Designing a helical minibinder against a Pseudomonas DUF3077 protein

A surface built from helices poses a problem of fit: a binder must cover its nonpolar side chains closely while giving the polar groups among them a partner or access to water. Our target, a DUF3077 domain-containing protein from Pseudomonas, offers such a surface, with alanine, valine and leucine interspersed with threonine, tyrosine and glutamate. All structures and binding effects here are computed with a model, not measured.

The target sequence is: MLKIVPDPPHSTESPYFLEDTLVHATEYVMCALAVTHQSLTHLPKSPATLVMLTVMHELDATRTLLESALAQLQMSARPPSYTLH

The starting minibinder, 63 residues long, is: SLIWYIIIIQNLEAAIKKLEKDDPGSPVAQKIIKLLKKILKKVKIKKKEKEEDEAAEAEEENN

Modelled complex:
Amino acid sequence: MLKIVPDPPHSTESPYFLEDTLVHATEYVMCALAVTHQSLTHLPKSPATLVMLTVMHELDATRTLLESALAQLQMSARPPSYTLH
Amino acid sequence: SLIWYIIIIQNLEAAIKKLEKDDPGSPVAQKIIKLLKKILKKVKIKKKEKEEDEAAEAEEENN
């Protein structure tokens, strides 16, 4: 007896819902990035803050991947959501 | 102080949770989740080090 296998994720698969997910994930990453930057300006100047500089760089790279994924989704979907503000 | 690390960790965990729950099968999401978890580990280690430093400072100096 086989199982019920062809079950994609429980979340909606509509392009709109996936786009919304990526937007929210990007917002969380940008908040983390902003707070990381703030922590660097408020920390005592020390070599120990170099780890947080690496964190900032990695967050920025992650944000770039999220934005690239979002752009690809928008290009393949529909001409717009279009009237951008 | 420690509040910055707490906020960073909370936002990283929220992003991971959102991606894992809503689109766990996407190759792009999996790549991003891996990156976020790597960053999360570094921040948690740094937070633990900061906690230890502040505890030591409190013992030797009661501001």

The binder's first helix runs along the target from His42 to Thr21. A loop leads into the second helix, which returns along target Leu66, Thr62, Glu58 and Val55. Each round edits the best design so far, the incumbent, and edits carry forward only if the variant displaces it.

Round 1 tests L35R, which is predicted to impair binding severely. Binder Leu35, in the second helix, only grazes target Thr62 and Leu65, yet with arginine there the model cannot place the binder reliably. A long, charged side chain may be hard to accommodate beside this partly nonpolar patch.

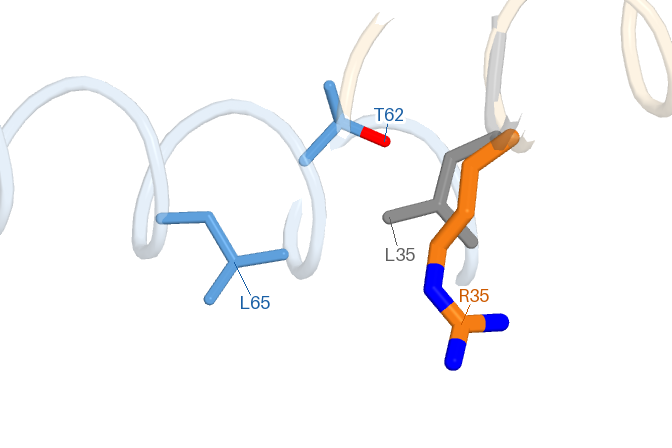
L35R overlaid on the incumbent's pose near target Thr62 and Leu65, with the old side chain gray, the new one orange and target residues blue. These views use one predicted model apiece and draw its polar contacts as dashes; the text goes by what most predictions agree on, which may be fewer bonds.

Round 2 combines W4P and D23M, and the variant is predicted to bind much more tightly. In the first helix, binder Trp4 lies against target Val35, Gln38, Ser39 and His42, whereas proline merely brushes Val35 and Ser39. In the loop, binder Asp23 rests on target Leu18, while methionine reaches Thr21 and Leu22. Replacing a charge with a flexible nonpolar chain plausibly suits these leucines, but neither edit is tested alone, so the credit belongs to the pair. Both enter the incumbent.

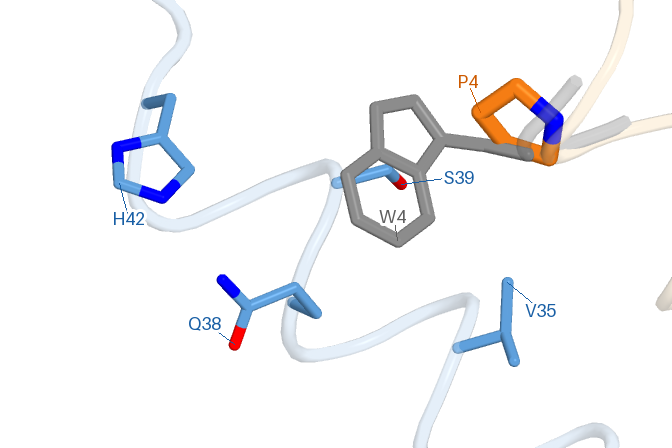
W4P with target Val35, Gln38, Ser39 and His42.

In round 3, D22E is strongly disfavored by the calculation. Binder Asp22, at the end of the first helix, touches target Phe17 and Thr21 and hydrogen bonds to the threonine. Glutamate still touches Thr21 but loses the bond and the Phe17 contact, and binder Asn11 parts from target Ala32. Since the charge is unchanged, the extra methylene probably misplaces the carboxylate.

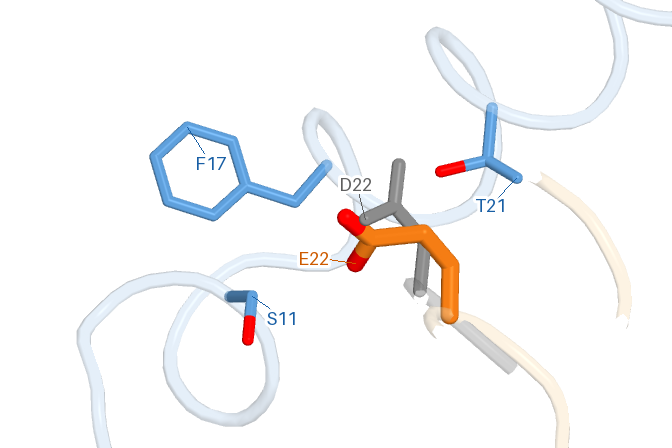
D22E with target Ser11, Phe17 and Thr21.

Round 4 brings K38Y, predicted to be very harmful. Binder Lys38, in the second helix, makes only marginal contact with target Glu58, and the tyrosine variant has no dependable binding arrangement. Losing a positive charge near the glutamate may matter, as may the ring's bulk.

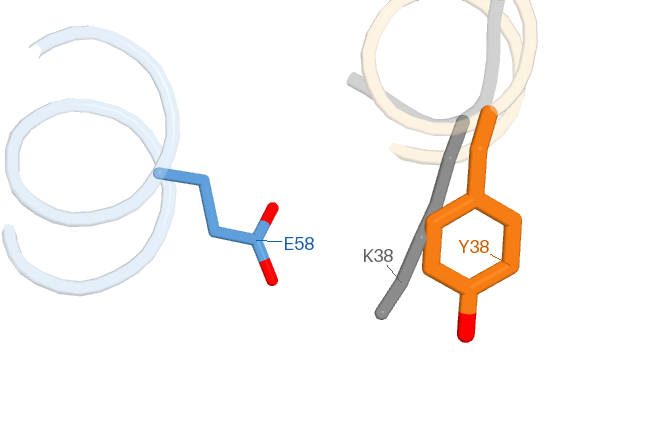
K38Y with target Glu58.

With D22I in round 5, the design is predicted to bind far more weakly. Isoleucine keeps the aspartate's contacts with target Phe17 and Thr21 and adds Leu18, but its side chain cannot hydrogen bond. Nearby, binder Lys18 trades target Thr21 for Tyr28, binder Ala15 leaves that tyrosine, and binder Met23 leaves that threonine. Both replacements of Asp22 lose the hydrogen bond, suggesting that it is worth more than added nonpolar contact.

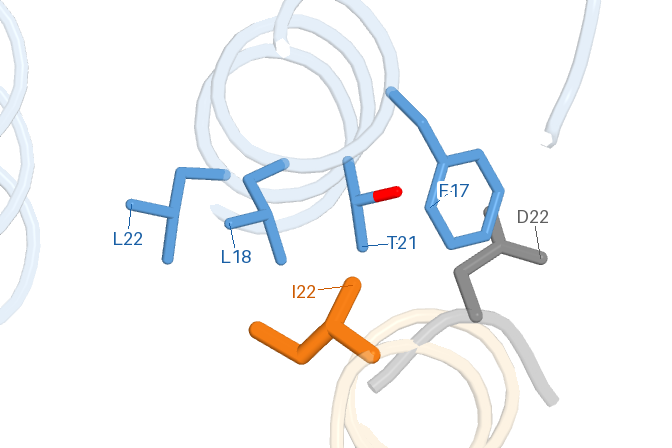
D22I with target Phe17, Leu18, Thr21 and Leu22.

Round 6 makes the edit I8V, which is predicted to impair binding. Binder Ile8, in the first helix, sits against target Val35 and Thr36. Valine keeps Val35 but exchanges Thr36 for Ala32, while binder Asn11 loses its contact with that alanine. One carbon fewer seems to fill this space less well.

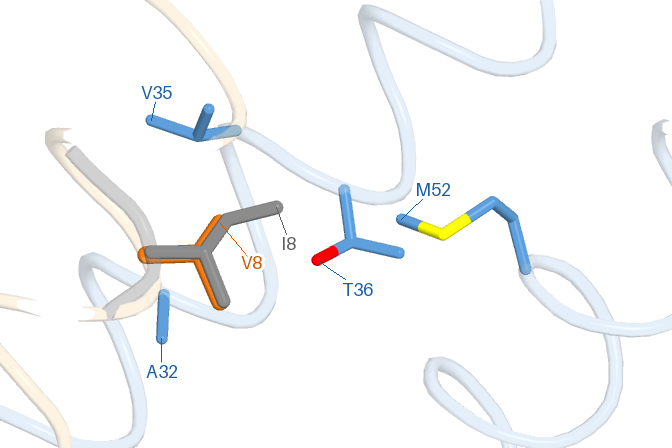
I8V with target Ala32, Val35, Thr36 and Met52.

Round 7 pairs N11I with I39T, and the calculation strongly disfavors the result. Binder Asn11, in the first helix, contacts target Tyr28 and Ala32, while binder Ile39, in the second, contacts target Glu58 and Leu59. The variant cannot be positioned with confidence. Branching at position 11 or a hydroxyl beside the target's leucine could be responsible.

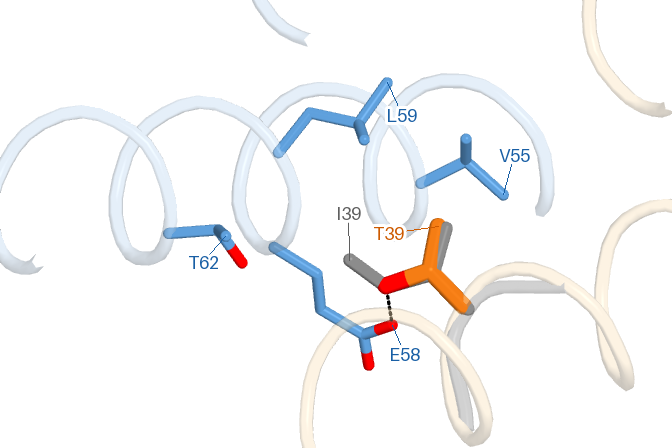
I39T with target Val55, Glu58, Leu59 and Thr62.

In round 8, N11G is predicted to weaken binding greatly. Where asparagine meets target Tyr28 and Ala32, glycine retains only a glancing contact with the tyrosine. Removing the side chain probably leaves a gap, and glycine's flexibility may also destabilize the helix.

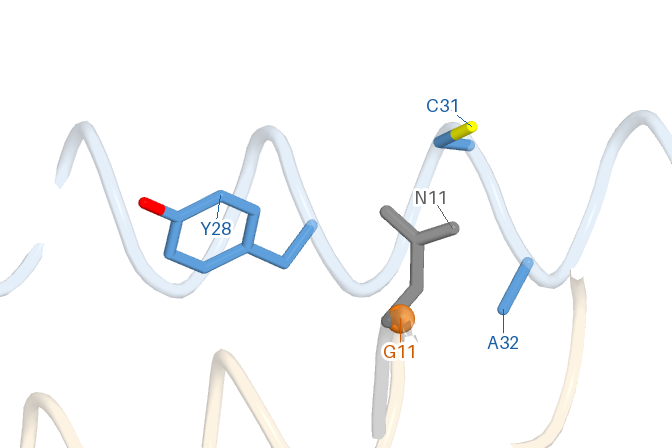
N11G with target Tyr28, Cys31 and Ala32.

Round 9 introduces A15G and I39W, together predicted to be very harmful. In the incumbent, binder Ala15 in the first helix touches target Tyr28, and binder Ile39 lies on target Glu58 and Leu59. No convincing complex emerges after the edits. One removes a methyl group and the other adds a large ring, so a gap, crowding or both may be involved.

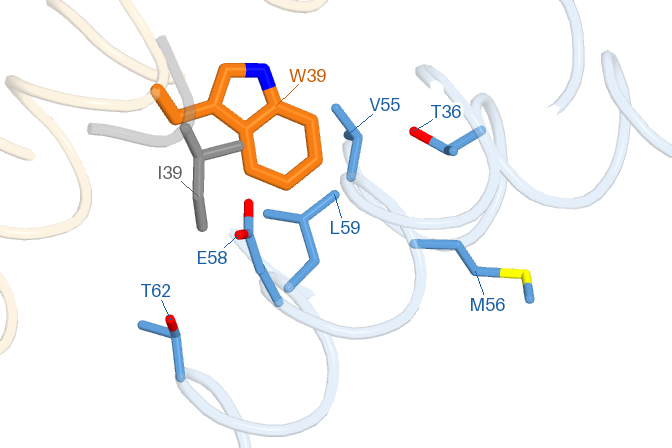
I39W overlaid on the incumbent's pose, with target Thr36, Val55, Met56, Glu58, Leu59 and Thr62.

The edit in round 10, A14W, is heavily disfavored by the calculation. At this first-helix position, alanine and tryptophan both lie against target Tyr28, so the contacts do not explain the loss. Placing one aromatic ring beside another is no guarantee of a gain.

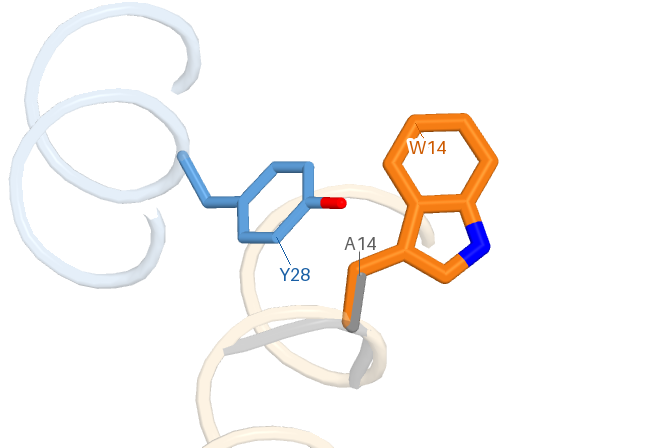
A14W with target Tyr28.

Round 11 joins V28T to L35R, and predicted binding is much weaker. In the second helix, binder Val28 skims target Ala69, as binder Leu35 does target Thr62 and Leu65. The model finds no reliable placement for the variant. Because L35R does this alone, we learn little about threonine at position 28.

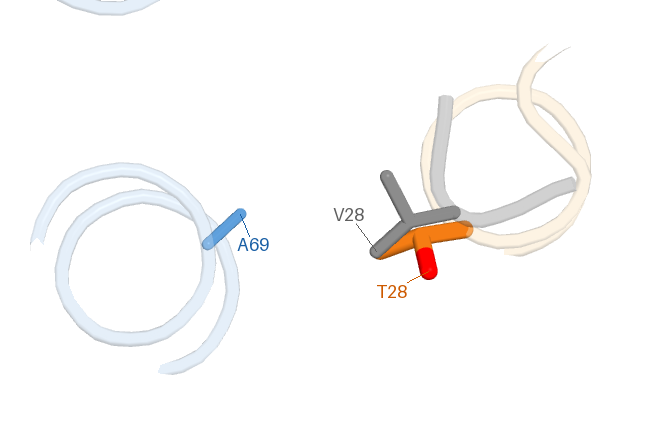
V28T overlaid on the incumbent's pose, with target Ala69.

In round 12, N11F and K18H are predicted to impair binding sharply. Along the first helix, binder Asn11 meets target Tyr28 and Ala32, and binder Lys18 lies across target Thr21 and His24. The new arrangement is too uncertain to assign contacts. Phenylalanine may be too large, or histidine may lack lysine's reach.

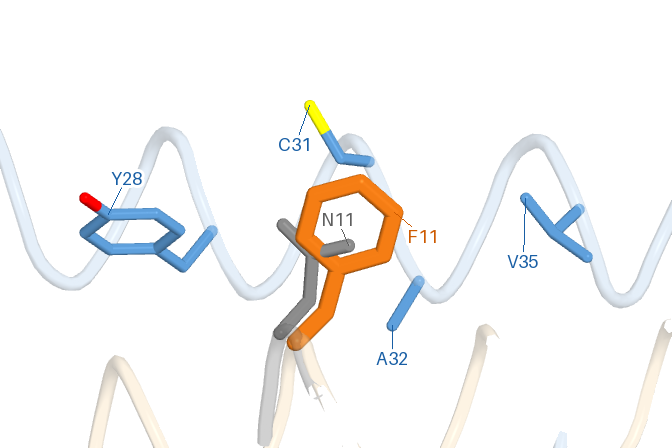
N11F with target Tyr28, Cys31, Ala32 and Val35.

Round 13 tests A15L, which the calculation strongly disfavors. Binder Ala15 sets its methyl group against target Tyr28, but the leucine variant has no well-defined place on the target. Leucine suits helices, so crowding is the likelier cause. The site seems sized for alanine, a reading consistent with the paired glycine edit in round 9.

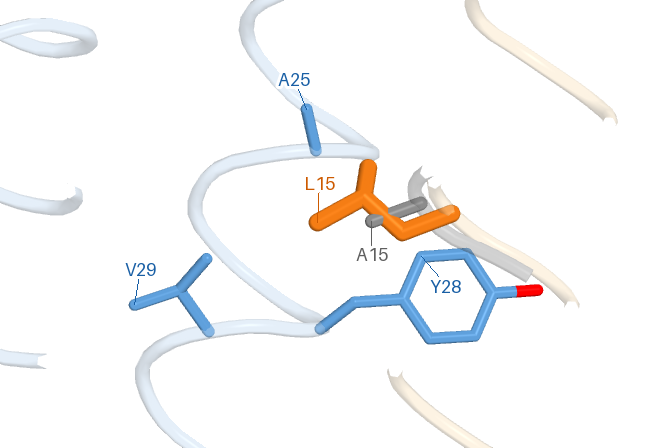
A15L with target Ala25, Tyr28 and Val29.

Round 14 tests D53E, which is predicted to improve binding. At this position, far along the binder's second helix, neither aspartate nor glutamate makes a lasting contact with the target, so the interface offers no explanation. Glutamate's greater helix propensity might help indirectly. The edit joins the incumbent.

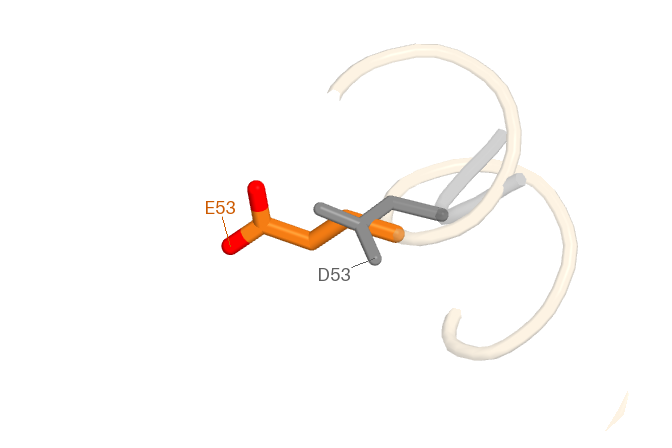
D53E, with no target residue close enough to be drawn.

Round 15 combines Y5R and N11E, giving a variant predicted to bind far more weakly. Binder Tyr5, early in the first helix, rests on target Met52, and binder Asn11 on target Tyr28 and Ala32. With the edits, no trustworthy complex is found. Both bring charge to largely nonpolar partners, where shedding water would be costly, though their effects cannot be separated.

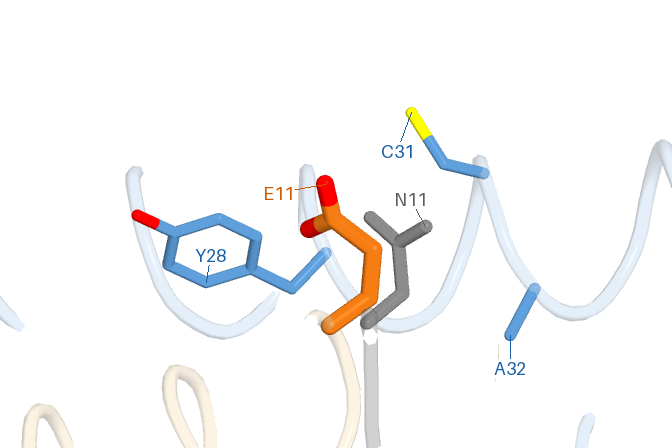
N11E overlaid on the incumbent's pose, with target Tyr28, Cys31 and Ala32.

In round 16, I39N with K42N is predicted to be very harmful. Binder Ile39 covers target Val55, Glu58 and Leu59. One turn along, binder Lys42 lies against target Val55 and Glu58 and forms a salt bridge with the glutamate. The variant cannot be placed reliably, perhaps because short, neutral, polar asparagines supply neither the nonpolar surface nor the charge.

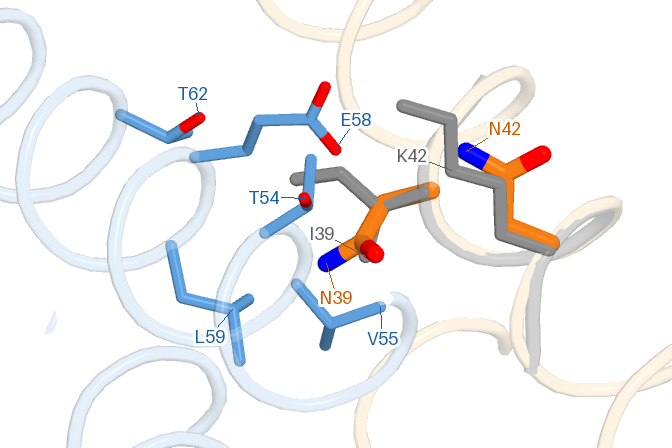
I39N and K42N overlaid on the incumbent's pose, with target Thr54, Val55, Glu58, Leu59 and Thr62.

The best design of the series is the round 14 variant, carrying W4P, D23M and D53E. It is predicted to bind much more tightly than the start, and its interface is modelled with confidence.

Its sequence is: SLIPYIIIIQNLEAAIKKLEKDMPGSPVAQKIIKLLKKILKKVKIKKKEKEEEEAAEAEEENN

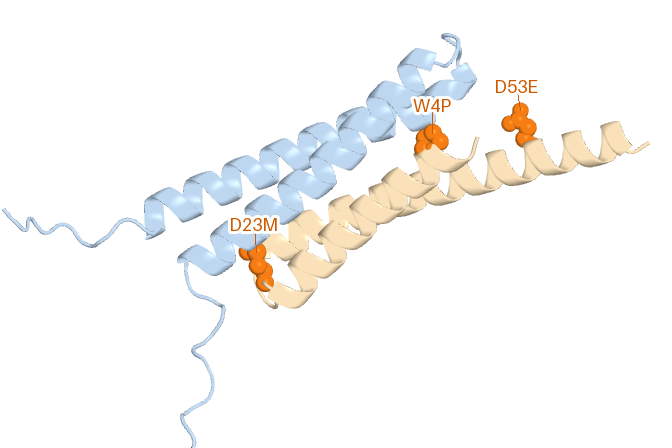
The whole final complex, with the target pale blue, the binder pale orange and the side chains changed by W4P, D23M and D53E as orange spheres.

What, then, does this target want? The predictions favor a closely fitted first helix. Binder Ile8 is preferred to valine against target Val35 and Thr36. Around target Tyr28 and Ala32, the binder does best with compact side chains: asparagine at 11 and alanine at 14 and 15. Binder Asp22 supplies a short hydrogen bond acceptor for target Thr21, and Met23, favored together with Pro4, covers target Leu18 and Leu22.

On the second helix, the favored design keeps nonpolar Leu35 and Ile39, with Lys38 and Lys42 both forming salt bridges to target Glu58, although positions 39 and 42 are tested only in paired edits. Binder Glu53 is favored without steady contact. The predictions argue against bulk at binder positions 14 and 15, glycine at 11, arginine at 35, and edits that give up the hydrogen bond to target Thr21 or the positive charges beside target Glu58.